User: A cysteine sits in a strand at the site I want to bind, on a putative restriction endonuclease from Streptoalloteichus.

Target: MAAPADTSFDPLVEFAGMWDTHLAERHLPYEGLGAAKYDCLGGRLILSLYESAANAHAAGKLYKLLDNTAETVGYRAYLTLNLQFSSNRWIQPDVSVLSAPAKGELWVPAAKFVVPVECVSPSSRRRDRIDKPALCASS

Starting minibinder: MITFSDFLRRLMVEPRPDNDLPPIDLEVDDDGKVTIMVYISPRDNPEPDTQTLIAILEANLYDDDDDDDDDLFDGPGATLTIFPQ

Structure prediction before any mutation:
Amino acid sequence: MAAPADTSFDPLVEFAGMWDTHLAERHLPYEGLGAAKYDCLGGRLILSLYESAANAHAAGKLYKLLDNTAETVGYRAYLTLNLQFSSNRWIQPDVSVLSAPAKGELWVPAAKFVVPVECVSPSSRRRDRIDKPALCASS
Amino acid sequence: MITFSDFLRRLMVEPRPDNDLPPIDLEVDDDGKVTIMVYISPRDNPEPDTQTLIAILEANLYDDDDDDDDDLFDGPGATLTIFPQ
Repeated sequence: MAAPADTSFDPLVEFAGMWDTHLAERHLPYEGLGAAKYDCLGGRLILSLYESAANAHAAGKLYKLLDNTAETVGYRAYLTLNLQFSSNRWIQPDVSVLSAPAKGELWVPAAKFVVPVECVSPSSRRRDRIDKPALCASS
Repeated sequence: MITFSDFLRRLMVEPRPDNDLPPIDLEVDDDGKVTIMVYISPRDNPEPDTQTLIAILEANLYDDDDDDDDDLFDGPGATLTIFPQ
């Protein structure tokens, strides 16, 4: 029953459904995935491998607009931060506006976030992501 | 009619419930068309008196770029549609 991993302990298998910030700090980033993004929805880890150049460009332009707008109301925009809702629930928005500075925090409490932005790509249908309906203007 | 910049300012100062989801999803298709969807509250559980704003902005990354990056989403190639719920 308790089979030792023949080659190695695999955290993605062993901790399925059990992920929290403590496990994430000890076992992520997962070796071999490079600059992956890791969301956690109630213990379930959701991986995003990379952004397209078009997404990065659009997000960058939106960041500039958000930062200019945030400045008029005394807030600040940030690139990727960990938006923490609870010990086992967080997302990594590509851009965010915060109502208070994030000074060295690895896990930033959701209460500080005013406007989080997530880039959704066609590959997101492969990231077991539980959220928004379709992108289109069909409403 | 408001500009997208004015909409963003309102989004920053108006109270919102604590969300499990980001208020803004940004998607770019293969042709460079940018679609922005804005949600003020969780899509599954709007409170009866909670106003949920869904804004759909369509812009094209390949619009003529005159070094005014702030105008990509507010420029002539963008269309902002706001659907209150």

How do they meet?

Advisor: That cysteine, target C119, touches binder L26. Binder I24 and L26 form backbone hydrogen bonds with target P116, E118 and V120, while the binder's first helix covers target L65 through V73. All structures and outcomes here are computed, with no experimental check. Each trial makes swaps in the template, the best binder so far.

User: What does L11Y+I24T+R43A do?

Advisor: Binder I24 rests against target V115 and V117, L11 grazes target V114 and V115, and R43 has no steady partner. Predicted binding is greatly reduced, with no reliable placement. Polar threonine may suit those valines poorly, though its effect isn't isolated.

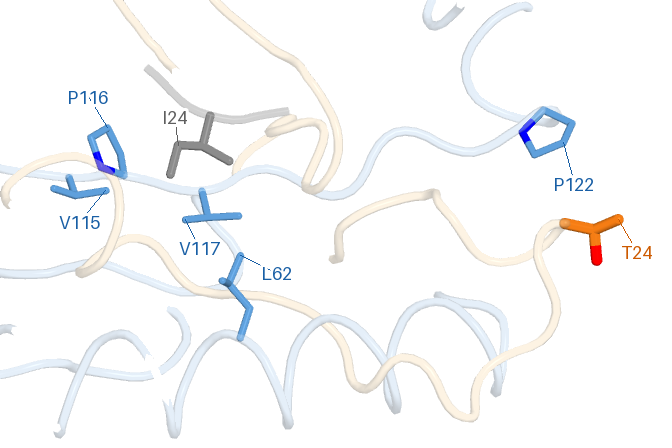
I24T overlaid on the template's pose, old side chain gray and new orange, with target V115, P116 and V117 in blue. Dashes in these pictures mark polar contacts in a single prediction; the text counts only contacts that most of the models share.

User: And F4Y+L21I+F83L?

Advisor: F4 touches target L65, L21 target D131 and K132, and F83 target S139. The modelled interaction gets much weaker. No dependable structure emerges, so the cause stays open.

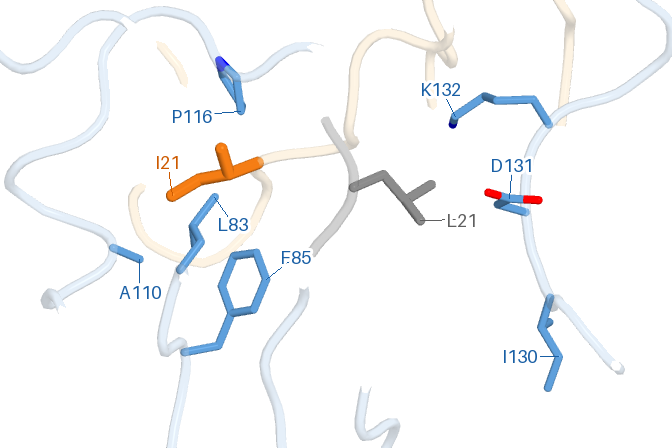
L21I overlaid near target P116, D131 and K132.

User: What about R16I+E27I+Y39E?

Advisor: R16 hydrogen-bonds to the backbone of target V114, E27 meets target V120, and Y39 meets target K132. Predicted binding is sharply reduced, and the pose becomes uncertain. Isoleucine's side chain cannot donate a hydrogen bond as arginine's does, which may contribute.

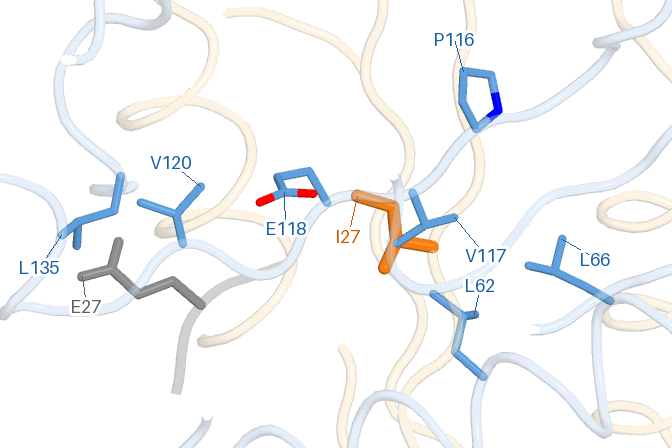
E27I overlaid near target E118 and V120.

User: What happens with P17E?

Advisor: P17, in the binder's first helix, has no steady target contact. Predicted binding is improved, and this becomes the template. E17 has no steady partner either, but the binder shifts: its E47 forms a salt bridge with target R89 and its E27 reaches target S121, while its P22 and L61 lose some packing. Removing proline's backbone constraint may allow this rearrangement.

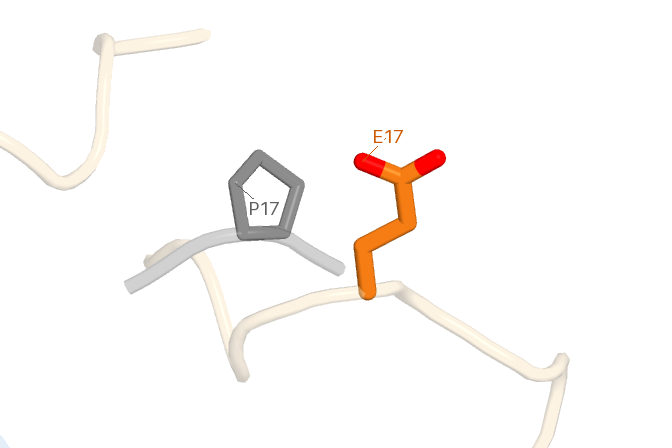
P17E, with the old binder laid onto the new pose.

User: From there, R16V+D25L+D69P?

Advisor: R16 now only brushes target V114, while D25 and D69 form salt bridges with target R129 and K61. The modelled interaction gets far weaker, with no settled pose. Losing both charge pairs is one possible cause.

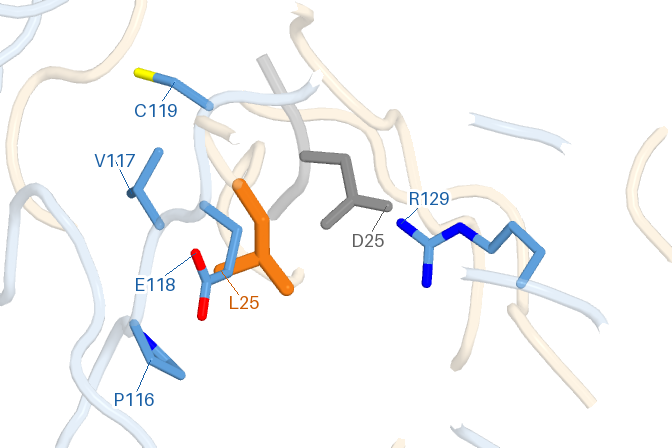
D25L overlaid near target E118 and R129.

User: How does S5T fare?

Advisor: S5 lightly touches target L65 and T69. Predicted binding is greatly reduced. The binder has no reliable position, and the contacts don't explain why one added methyl group costs so much.

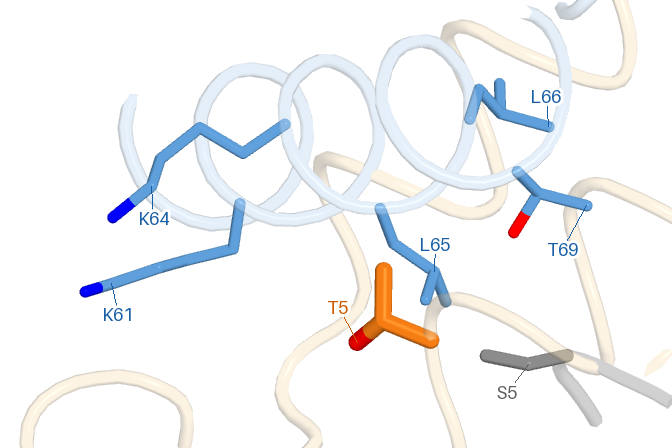
S5T overlaid near target L65 and T69.

User: And F4E+L8M+D29H?

Advisor: F4 and L8 lie against target L65 and L66 respectively, and D29 skims target P122. This trial gives a much weaker modelled interaction and no trustworthy pose. A charge beside leucine is plausibly unfavorable, but any of the swaps could be responsible.

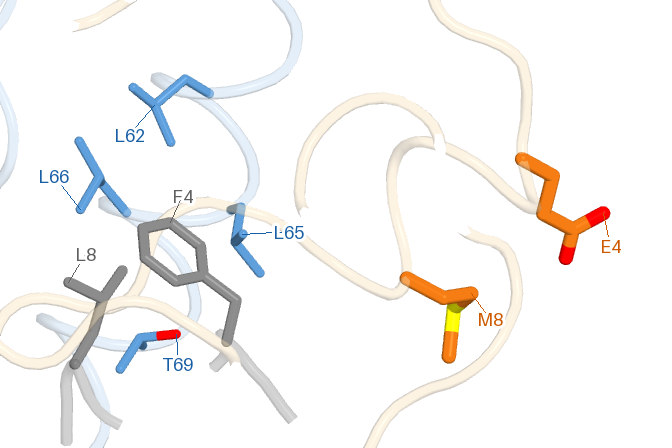
F4E and L8M overlaid near target L65 and L66.

User: What about S5L+N19Q+Q51A?

Advisor: All three make glancing contacts: S5 with target L65 and T69, N19 with target F113, and Q51 with target R129. Predicted binding is heavily reduced. The placement is unresolved, and such light contacts offer no clear reason.

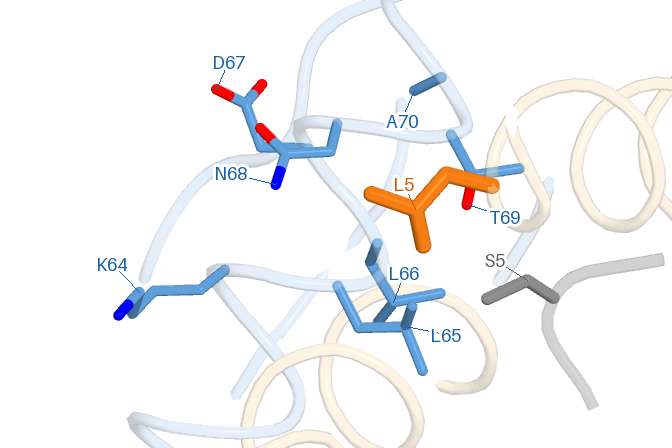
S5L overlaid near target L65 and T69.

User: What comes of I24H+L61I+D74V?

Advisor: I24 sits against target V115 and V117, L61 against target A54 and H57, and D74 grazes target L65. The modelled interaction gets much weaker, leaving no dependable pose. Like threonine earlier, histidine brings polarity to a hydrophobic patch, though neither is tested alone.

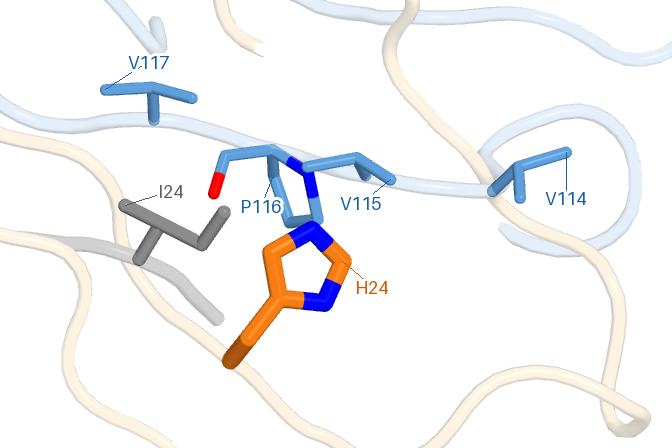
I24H overlaid near target V115 and V117.

User: And P22V?

Advisor: P22, in the loop before the binder's first strand, brushes target V115 and P116. Predicted binding is greatly reduced. No reliable complex appears, so contacts cannot say why.

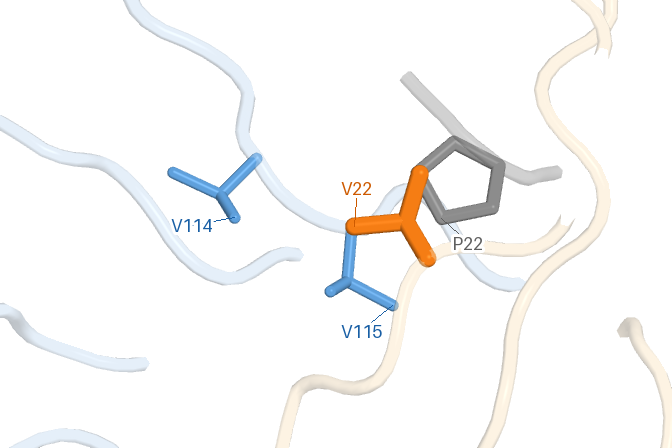
P22V overlaid near target V114 and V115.

User: How about M12R+Y62S+D70K?

Advisor: M12 nestles among target T69, A70, V73, Y75, V97 and V114. Y62 skims target A54, and D70 pairs with target K64. The result is a far weaker modelled interaction without a settled pose. Arginine in a mostly nonpolar pocket and lysine facing lysine are both plausible penalties.

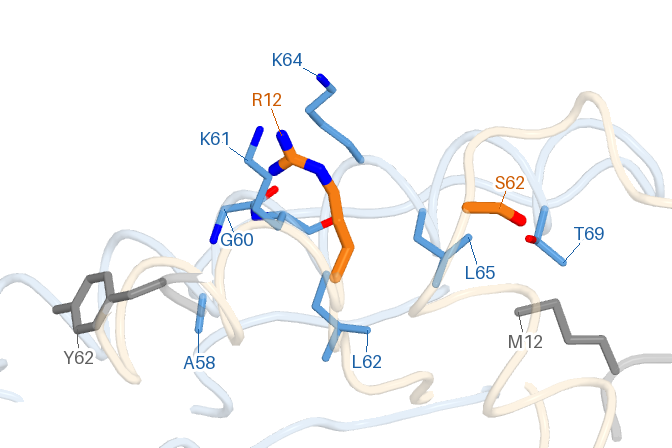
M12R and Y62S overlaid near target K61, L65 and T69.

User: What does E47F do?

Advisor: E47, in a binder loop, holds the salt bridge to target R89. Predicted binding is sharply reduced, and the placement turns uncertain. Phenylalanine cannot supply the negative charge, suggesting that this pair helps position the binder.

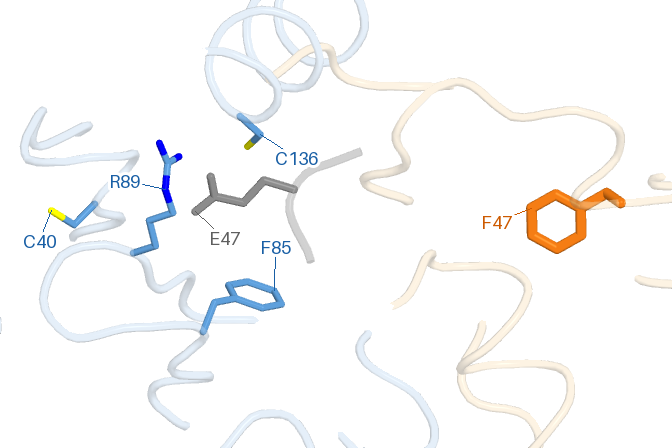
E47F overlaid near target F85 and R89.

User: And P48I+D49G+F73M?

Advisor: P48 and D49 have no steady partners, while F73 covers target K61, L62 and L65. The modelled interaction gets much weaker, with no trustworthy pose. Either the lost aromatic ring or a looser loop could account for it.

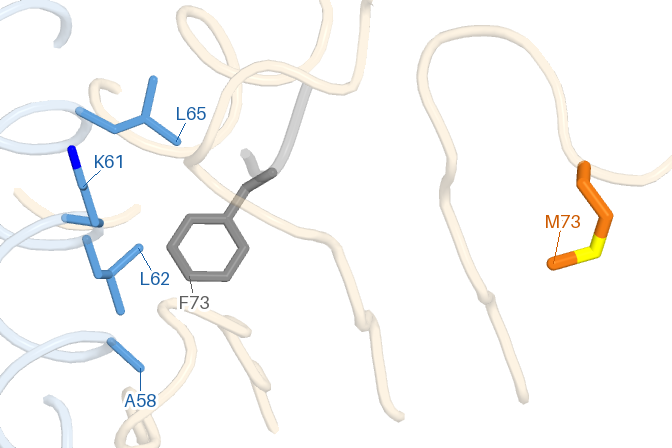
F73M overlaid near target K61, L62 and L65.

User: What about R16V by itself?

Advisor: R16 makes only marginal contact with target V114. Predicted binding is greatly reduced, and no pose is reliable. This swap could therefore explain the earlier R16V+D25L+D69P result without the lost salt bridges. Valine, like isoleucine, branches near the backbone and may fit this part of the helix poorly.

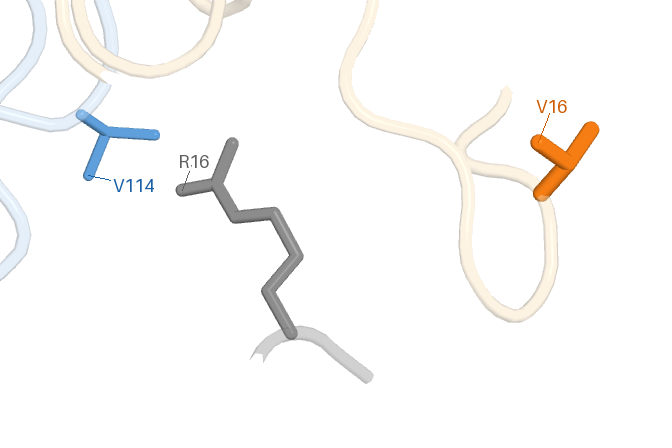
R16V overlaid near target V114.

User: And S5T+P22V+D49E?

Advisor: S5 grazes target L65 and T69, P22 grazes target V115 and P116, and D49 has no steady contact. The modelled interaction gets much stronger, making this the template.

Binder T5 now rests on target T69, and V22 forms a backbone hydrogen bond with target V114, while E49 remains unpartnered. Binder R9, L26 and R43 gain contacts with target V73, A59 and A110 respectively, though some packing on target L62, L66 and S121 is lost. Valine has the backbone NH that proline lacks, so it may extend the strand pairing. Yet S5T and P22V each greatly reduce predicted binding alone, and D49E is never isolated, so no single swap earns the credit.

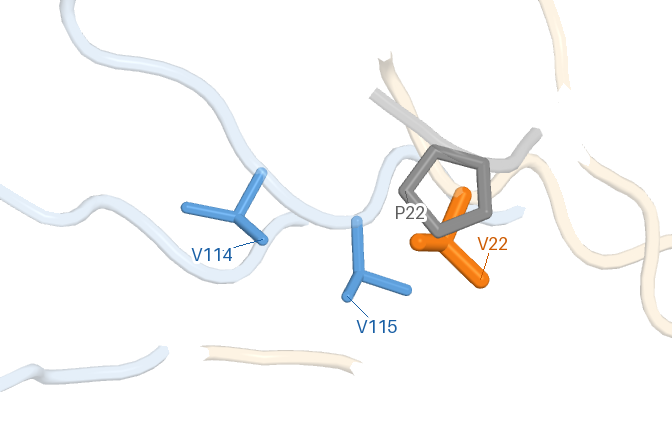
P22V beside target V114 and V115.

User: From there, L8T?

Advisor: L8 now only brushes target L65 and L66. Predicted binding is heavily reduced. The binder adopts a different pose, in which T8 has no steady contact. Leucine may support the helix or its seating in a way that smaller, polar threonine cannot.

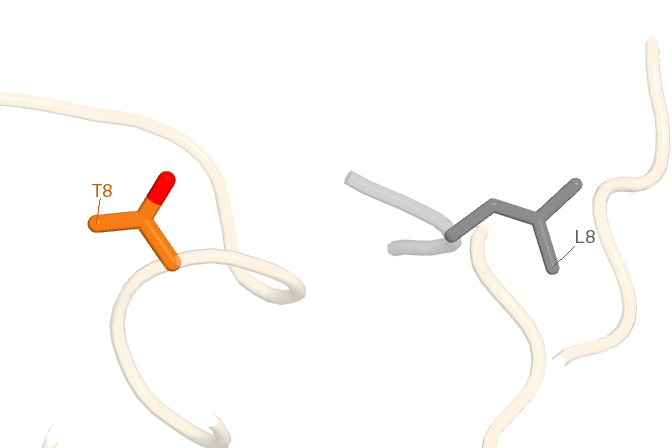
L8T, with the old binder laid onto the new pose.

User: What about M12N+E27L+F73W?

Advisor: M12 occupies the pocket of target T69, A70, V73, Y75 and V97. E27 touches target V120 and P122 and forms a salt bridge with target R125, and F73 covers target K61, L62 and L65. The modelled interaction gets weaker.

Binder N12 hydrogen-bonds to the backbone of target T69 but packs only against V73. Binder L27 keeps just target V120, and W73 retains the phenylalanine's partners. An emptier pocket and the missing salt bridge are the likeliest costs, though they aren't separated.

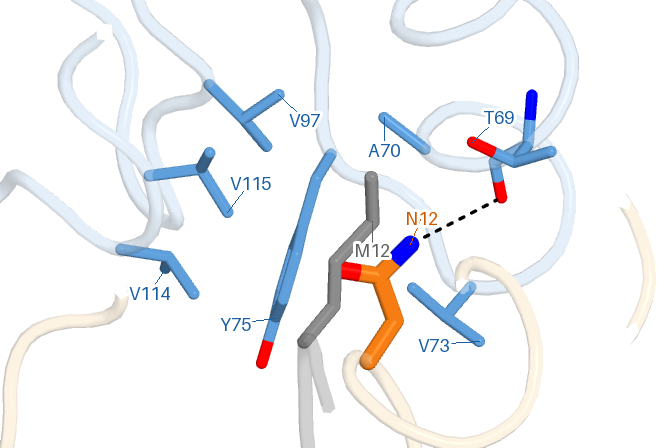
M12N among target T69, A70, V73, Y75 and V97.

User: Which design is best overall?

Advisor: The one carrying S5T+P17E+P22V+D49E, whose predicted binding is greatly improved over the start, with a confidently modelled interface.

Its sequence: MITFTDFLRRLMVEPREDNDLVPIDLEVDDDGKVTIMVYISPRDNPEPETQTLIAILEANLYDDDDDDDDDLFDGPGATLTIFPQ

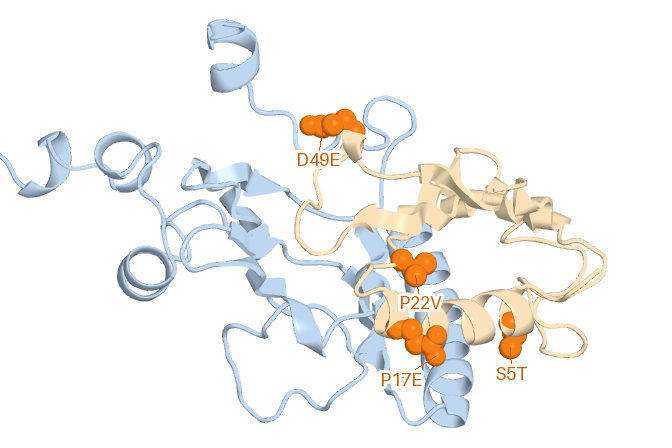
The final complex, target pale blue and binder pale orange, with changed side chains as orange spheres.

User: So what does this target want from a binder?

Advisor: The predictions favor backbone pairing from binder V22, I24 and L26 to target V114, P116, E118 and V120, with nonpolar side chains at those binder positions. They also favor hydrophobic cover for the target's helical face: methionine at binder 12 in the pocket, leucine at 61 and an aromatic ring at 73. Around the edge, acidic binder D25, E27 and E47 meet target R126, R125 and R89.

Single swaps argue for keeping binder L8, R16 and E47, and for glutamate over proline at 17. Grouped swaps suggest, less firmly, avoiding polar residues at binder 12 and 24. Lightly touching positions are not automatically free to change, and swaps are best judged in combination: the predictions favor binder T5 and V22 together with E49, although neither helps alone.